# How a nanobody met the helices and strands of SepF

The starting design was a nanobody (VHH) modelled across a helical face and the neighbouring strands of the cell division protein SepF from Fusobacteriaceae. Every structure and effect described here came from computation, not measurement.

Target sequence: MVADNNNVDIVFLKPSKFEDCVICAKYIKEDKIVNMNLSQLDDKDSRRVLDYVAGAIFITKADIVNVGNRIFCSVPVNKSFLNETDRESVRDYETEEEIIRG

Starting nanobody: EVQLVESGGGLVQPGGSLTLSCAASGFTVSDYFMAWYRQAPGKKRELVAGITTDGKKYYMDSVKGRFTISRDNAKNSVYLQMNSLRAEDTAVYYCATFLVIGSVTEIVWGQGTLVTVSS

This is the structural model for those sequences.
Amino acid sequence: MVADNNNVDIVFLKPSKFEDCVICAKYIKEDKIVNMNLSQLDDKDSRRVLDYVAGAIFITKADIVNVGNRIFCSVPVNKSFLNETDRESVRDYETEEEIIRG
Amino acid sequence: EVQLVESGGGLVQPGGSLTLSCAASGFTVSDYFMAWYRQAPGKKRELVAGITTDGKKYYMDSVKGRFTISRDNAKNSVYLQMNSLRAEDTAVYYCATFLVIGSVTEIVWGQGTLVTVSS
């Protein structure tokens, strides 16, 4: 019995095959914080997973953040976050988000 | 290296049209989900439109029917046709992708192109 419940705020996923993208998209559509570790996928399947979950990201207006090598995190539109992984110097930190910086 | 370069922004009156271009180098645009974002002053960057590797197109609700994303694989470029422009569309527009090539993982952004919709 898989407990797919509303008591969980964040889901950590490590897809081992492209078809696991359905699970990633499911939790994004549920407005969970979804951390997707793509390290078990090759480049092609990683791109396919990201391509598939793009629809859920649009529907929910989620933010997507790169948080590590082959690791992307989807954050629901009504949640705030701070990404300290690419910080080169301290800036005004009220709203600095990784996906806003180029 | 990997680069995205936006162009086509400018000043336009309400109801007018612009076509934005995003030229990519260092990777093939047809292999990646490609997106347009925008950011108005003092606002959070927001996802405007996207195109998948198989050509499925997504739009935020406020631009549906007015904006069209497209891709030209021969020019390795992505476009955003913007029609019926409104003052609320004023923003810096960015082209972006989720790059995964070997050990390189990042969200790649262009430097942006400014669209101003004003009388």
């Amino acid at each position: 019995m898989v407990a797919d419940n509303n008591n969980v705020d964040i889901v950590f996923l490590k897809p081992s095959k492209f078809e696991d993208c359905v699970i990633c998209a499911k939790y994004i559509k549920e407005d969970k914080i979804v951390n997707m570790n793509l390290s078990q996928l090759d480049d092609k399947d990683s791109r396919r997973v990201l391509d598939y979950v793009a629809g859920a990201i649009f529907i929910t207006k989620a933010d997507i953040v790169n948080v590590g090598n082959r690791i992307f995190c989807s954050v629901p539109v009504n949640k705030s976050f701070l990404n300290e992984t690419d910080r080169e110097s301290v800036r005004d930190y009220e709203t600095e988000e990784e996906i806003i910086r180029g | 290296e990997v680069q995205l370069v936006e162009s086509g922004g400018g000043l336009v009156q309400p109801g007018g049209s612009l076509t934005l271009s995003c030229a990519a180098s260092g990777f093939t645009v047809s292999d990646y989900f490609m997106a347009w974002y925008r950011q108005a002053p003092g606002k959070k960057r927001e996802l405007v439109a996207g195109i998948t590797t198989d050509g499925k197109k997504y739009y935020m609700d406020s631009v549906k029917g007015r904006f069209t994303i497209s891709r030209d694989n021969a020019k390795n470029s992505v476009y955003l046709q913007m029609n019926s422009l409104r003052a609320e569309d004023t923003a810096v527009y960015y082209c972006a992708t989720f790059l995964v090539i070997g050990s390189v993982t990042e969200i790649v952004w262009g430097q942006g192109t400014l669209v101003t919709v004003s009388s």

Residues are numbered sequentially along each chain, not by an antibody scheme. In CDR1, D31 and Y32 met target R47, while F33 lay against target A54 and F58. CDR2 gathered T52, T53 and D54 around target D51 and rested Y58 on target G55 and F58. In CDR3, F98 sat among target L50, I64 and F72, V100 touched target S46 and F72, and the G102 backbone hydrogen-bonded to target D43 and R70. Binder T105 and I107 lay along the target's strands and their connecting loop. From the framework, L47 touched target F58 and K44 formed a salt bridge with target D63.

## The hydrophobic patch and its rim

The first candidate, F98W, was predicted to bind better than the start. The phenylalanine had touched target L50, I64 and F72; the tryptophan kept L50 and I64 and exchanged F72 for A54 and I57 on the helix. The larger ring probably filled the space between helix and strand more completely. Binder Y32 and the V100 backbone also gained hydrogen bonds to target R47, although D31 lost its own, and contacts from binder F33 to target F58 and from I107 to target N66 lapsed. This became the incumbent.

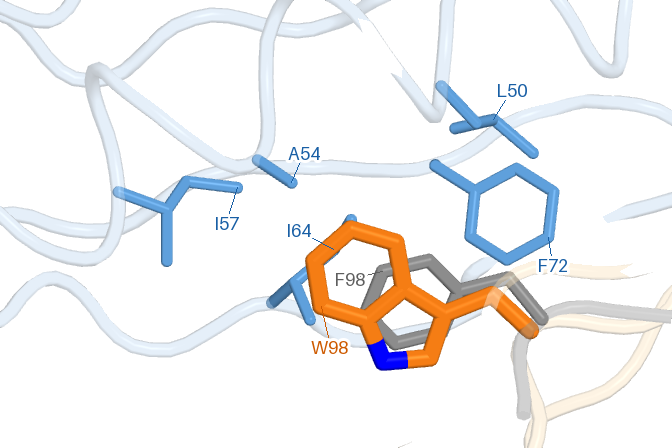
F98W beside target L50, A54, I57, I64 and F72, with the old side chain in gray, the new one in orange and target residues in blue. Throughout, dashed lines are the polar contacts of just the one model drawn; the description keeps to bonds found in a majority of the models.

Y32Q/V100G brought a large predicted loss. Tyrosine had both leaned on and hydrogen-bonded to target R47, whereas glutamine found no lasting partner. Glycine gave up the valine's packing against target S46 and its backbone bond to R47, and only grazed F72. Both mutations stripped contacts from the same region, so neither could be blamed alone.

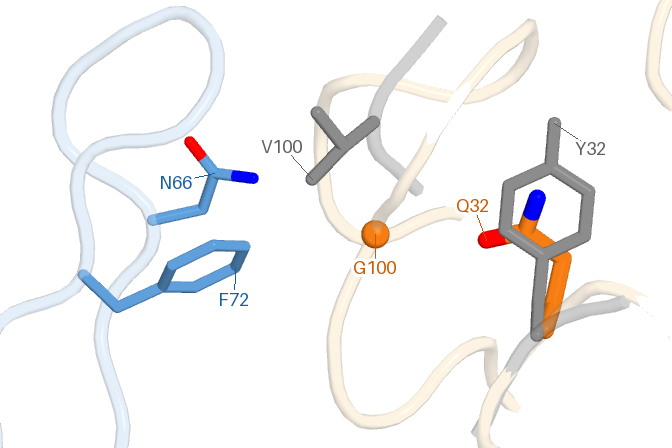
Y32Q/V100G near target N66 and F72, with the old binder laid onto the new pose.

G50N made a far poorer predicted binder. Binder G50 had only brushed target F58, and the mutant could not be placed reliably, leaving no new contacts to interpret. One possibility is that this position had no room for an asparagine side chain.

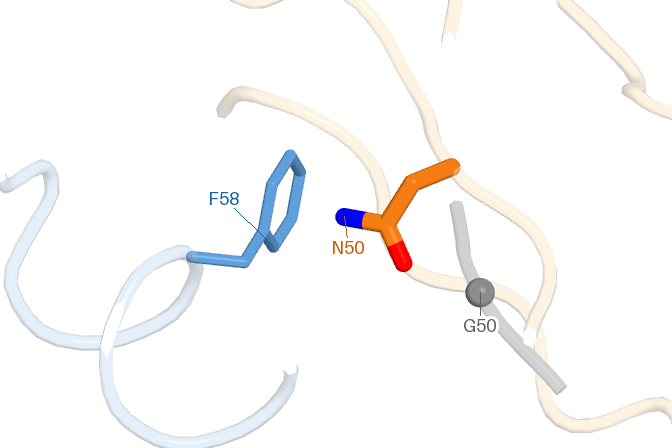
G50N in the binder, next to target F58.

G102S was predicted to be harmless but no improvement, and was not kept. The glycine backbone had bonded to target D43 and R70. Serine retained the backbone bond to D43 and added a side-chain bond to it, but the link to R70 went, as did binder V100's bond to target R47. The gains and losses may simply have cancelled.

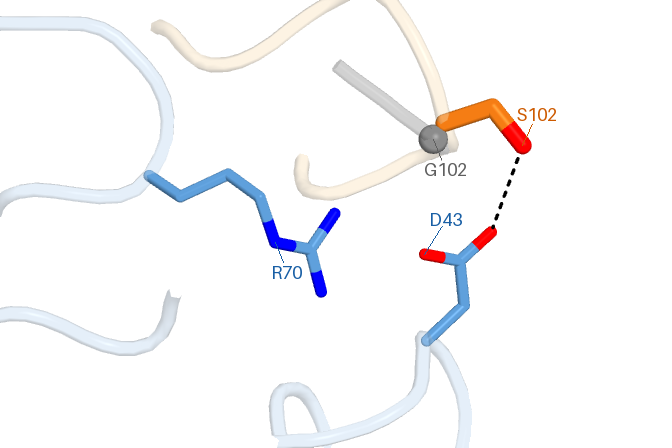
G102S with target D43 and R70.

With Y58S, the nanobody was predicted to bind worse. The tyrosine had covered target G55 and F58, while serine reached only F58. A glycine in a helix leaves a flat spot that an aromatic ring can lie against, and serine was probably too short to use it.

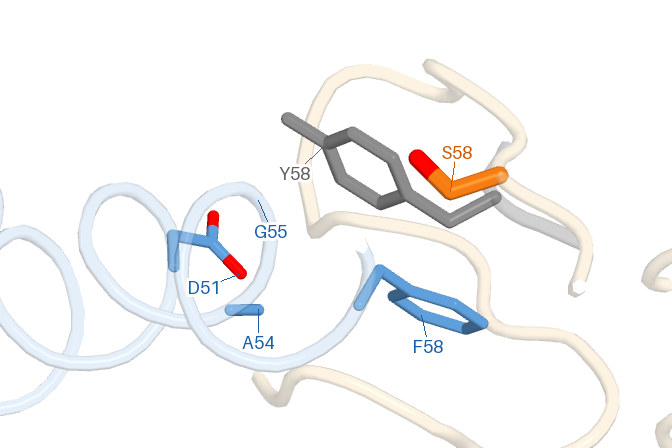
Y58S opposite target D51, A54, G55 and F58.

W98M was predicted to weaken binding. Methionine touched target L50, I64 and F72, just as the original phenylalanine had, and lost the tryptophan's reach to A54 and I57. The bonds from binder Y32 and V100 to target R47 disappeared too. This suggested that the patch rewarded the size and shape of the indole beyond mere hydrophobicity.

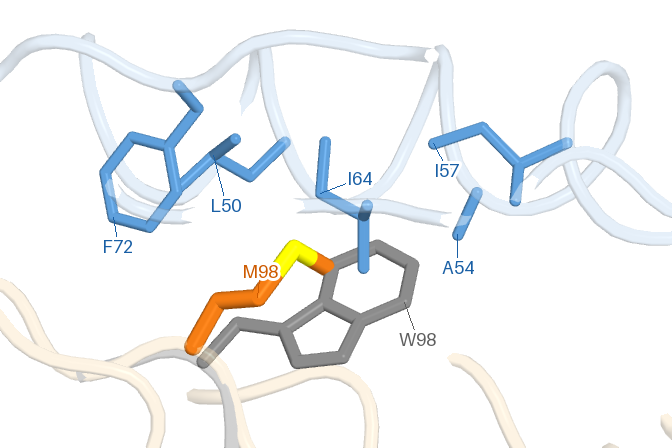
W98M among target L50, A54, I57, I64 and F72.

## The CDR3 loop near target D43 and R70

The pair L99I/V100Y was predicted to bind far worse. Binder position 99 made only glancing contact with target F72 before and after. At position 100, tyrosine kept target S46 but traded F72 and the backbone bond to R47 for contact with D43 and R70, while binder G102 lost its bond to target D43. The bulky ring may have displaced the loop, though a cost from L99I could not be excluded.

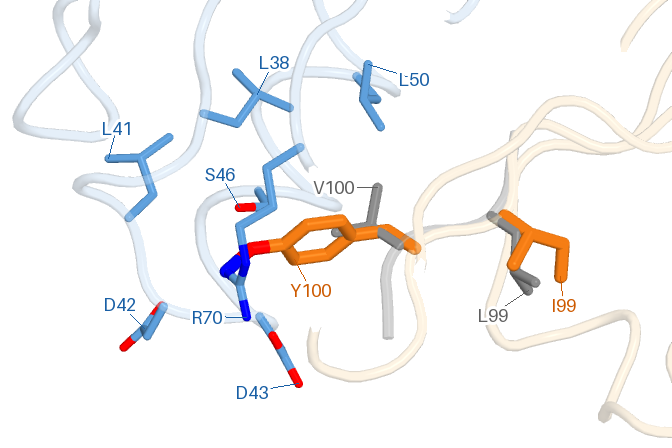
L99I/V100Y with nearby target residues including D43, S46, L50 and R70.

G102D/T105L came out as a predicted loss. Aspartate preserved the glycine's backbone bonds but put a negative charge beside target D43. Threonine had lain against target N69, R70 and F72 and bonded to the R70 backbone; leucine instead touched I64 and F72, with a backbone bond to N66. Charge repulsion and the missing hydroxyl were both plausible causes, and this candidate did not separate them.

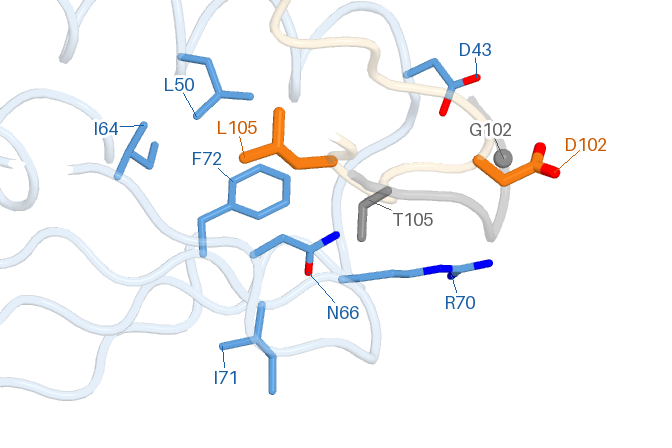
G102D/T105L with target residues including D43, I64, N66, R70 and F72.

## The helical face around target D51

T52S/T53N was predicted to be very harmful. Binder position 52 still touched target D51, and asparagine at 53 still bonded to it through backbone and side chain, but the packing supplied by T53 was gone. Binder Y32 and V100 also lost their bonds to target R47. The threonines' branched shapes may have set the fit here, since keeping the bonds to target D51 was not enough.

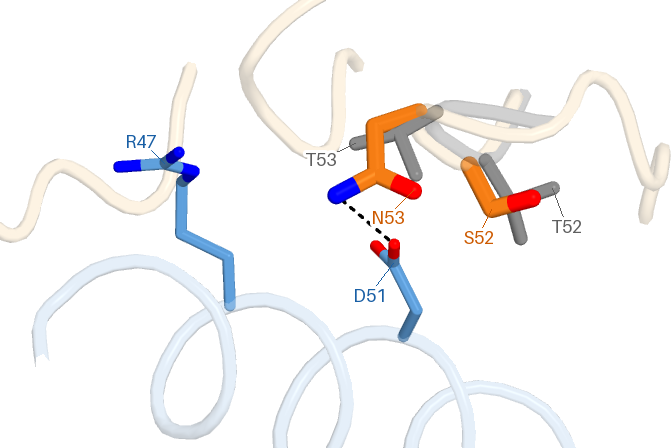
T52S/T53N beside target R47 and D51.

G50L/W98Y yielded a much poorer predicted binder. No trustworthy pose emerged, so it was unclear whether tyrosine could replace the tryptophan against target L50, A54, I57 and I64. The result resembled G50N and fitted the idea that binder position 50 needed to stay tiny, but W98Y may also have contributed.

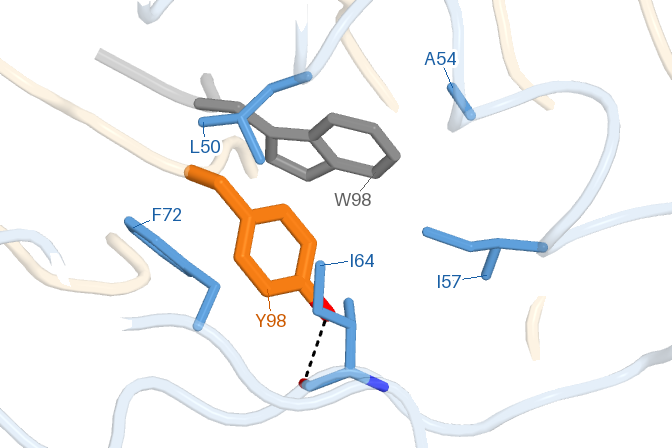
W98Y with target L50, A54, I57, I64 and F72.

D31E left predicted binding essentially unchanged. In the incumbent, D31 only skimmed target R47, and the longer glutamate did the same. Having an opposite charge nearby did not produce a salt bridge. The incumbent still carried F98W alone.

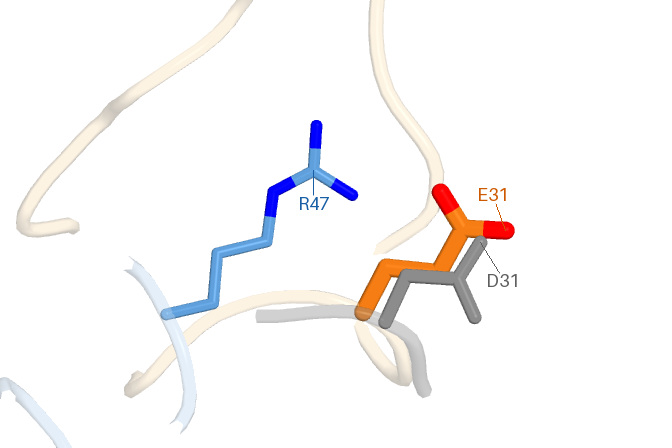
D31E next to target R47.

## CDR3 along the target's strands and loop

L99F was a predicted gain and joined F98W in the incumbent. Leucine and phenylalanine both made only marginal contact with target F72, so the contacts did not explain the result. An effect on the shape of CDR3 itself was possible, but remained a guess.

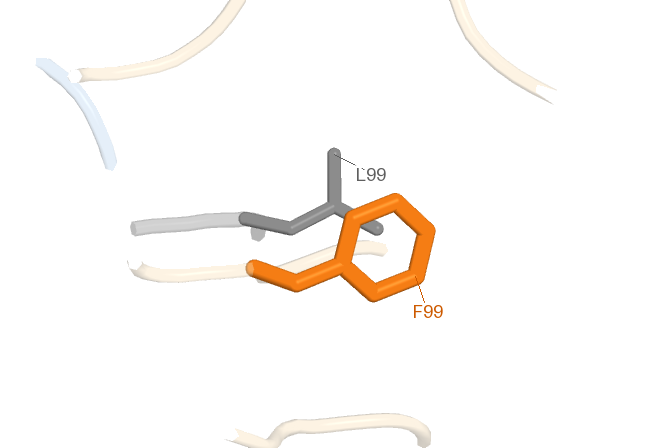
L99F in the binder, with no target residue close enough to be drawn.

V100E was predicted to weaken binding sharply. Valine had sat against target S46 with its backbone bonded to R47. Glutamate gave up both to lie against target R70 and form a salt bridge with it, and binder T105 lost a bond to the target G68 backbone. As a single mutation, this supported what the glycine and tyrosine pairs had only hinted: a compact nonpolar residue seemed to suit this spot, and a new salt bridge was no substitute.

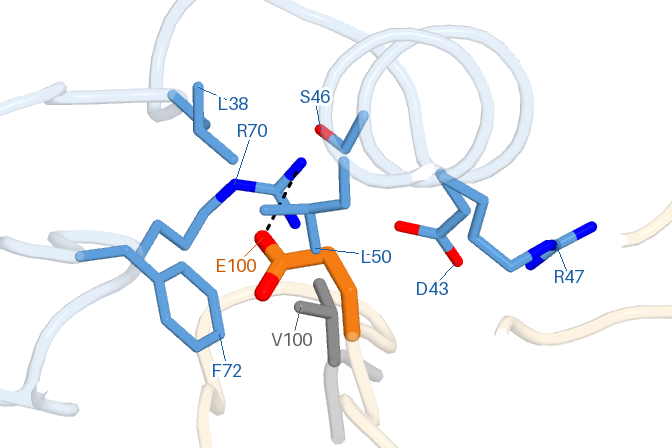
V100E among target residues including D43, S46, R47, R70 and F72.

S103T was neutral in the prediction and was not carried forward. Serine and threonine alike scarcely reached target N69, so the extra methyl group apparently had little to act on.

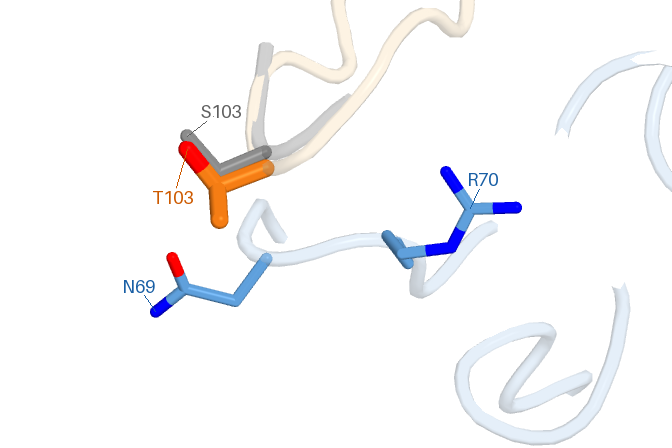
S103T near target N69 and R70.

Y32F/T105S produced a better predicted binder, and both mutations entered the incumbent. Phenylalanine stayed against target R47 without the tyrosine's hydrogen bond. By this stage, binder T105 was bonding to target N66 and the backbones of G68 and R70. Serine kept those bonds and the contact with target F72, shedding only the packing against R70. No added contact explained the gain, and neither mutation was tried alone, but the ring at 32 and the hydroxyl at 105 both survived the trimming.

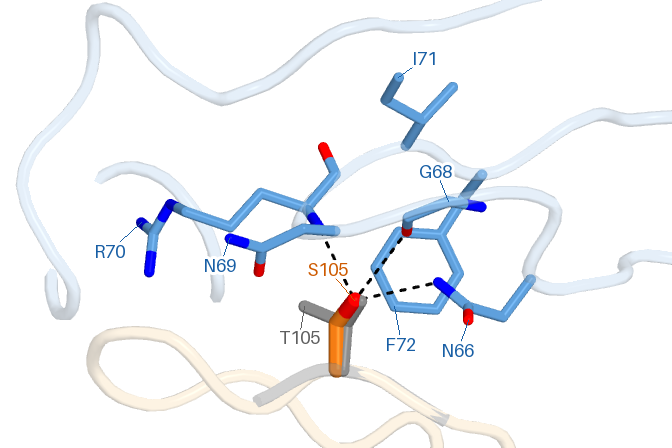
T105S alongside target N66, G68, N69, R70, I71 and F72.

## The helix contacts and the interface edges

F33G/S103F led to a large predicted loss. Binder F33 had rested on target A54, while S103 lay at the fringe near target N69. The mutant had no dependable placement. Removing an aromatic contact, crowding the loop with a new ring, or both could have been responsible.

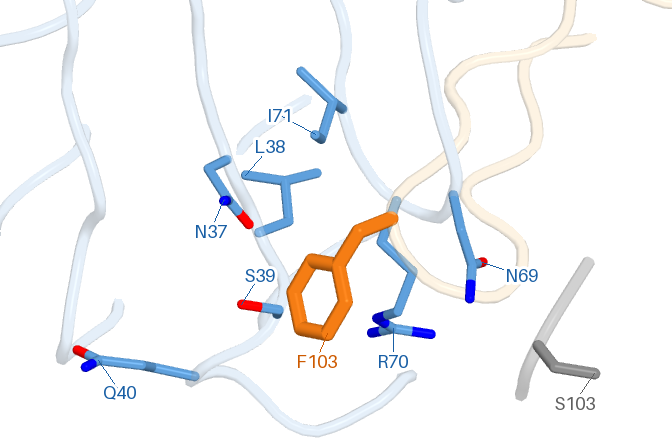
S103F near target residues including N37, S39, N69 and R70, with the variant laid onto the earlier design's pose.

D54K was predicted to bind about as well as the incumbent, which stayed in place. The aspartate had sat close to the like charge of target D51; lysine removed that pairing but hardly engaged D51 itself. The apparent repulsion may have cost little, perhaps because the site was open to solvent.

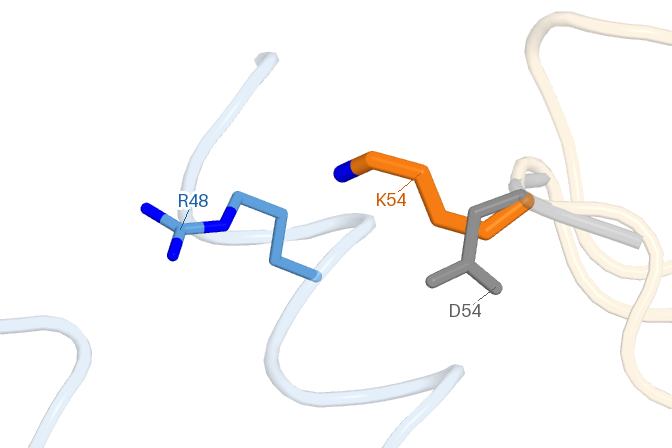
D54K with target R48.

## The whole interface

The best design carried Y32F/F98W/L99F/T105S. It was predicted to bind far better than the start, and its interface was modelled with confidence.

Final nanobody: EVQLVESGGGLVQPGGSLTLSCAASGFTVSDFFMAWYRQAPGKKRELVAGITTDGKKYYMDSVKGRFTISRDNAKNSVYLQMNSLRAEDTAVYYCATWFVIGSVSEIVWGQGTLVTVSS

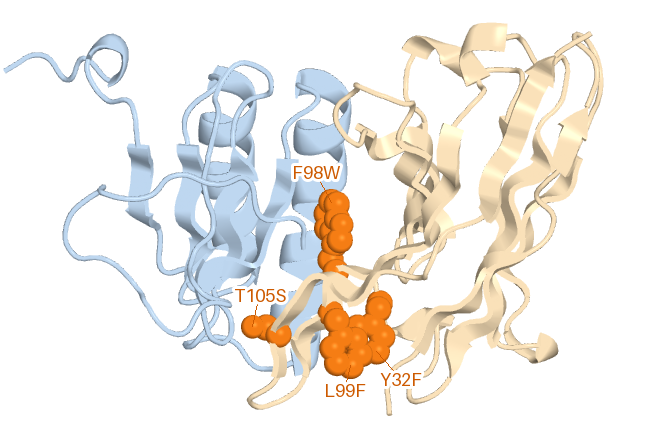
The final complex, with the target in pale blue, the binder in pale orange and the side chains of Y32F/F98W/L99F/T105S as orange spheres.

The predictions favored a binder that filled the patch of target L50, A54, I57 and I64 with tryptophan at position 98 and covered the helical face with aromatic rings: F32 on target R47, F33 on target A54, and Y58 over target A54, G55 and F58. They also preferred phenylalanine to leucine at binder position 99, for no visible reason at the interface.

Around that core, they favored small, closely fitted binder residues: threonines at 52 and 53 against target D51, valine at 100, glycine or serine at 102 near target D43, and a small hydroxyl side chain at 105 for target N66 and the adjoining loop backbone. Framework K44 and L47 kept their contacts but were never varied.

The clearest things for a binder to avoid, according to the predictions, were asparagine in place of G50, serine at 58, methionine at 98 and glutamate at 100. Paired mutations also cast doubt on losing the rings at 32 and 33, adding bulk at 50, 100, 103 or 105, and placing an acid beside target D43. The single mutations tried at binder positions 31, 54 and 103 made little predicted difference.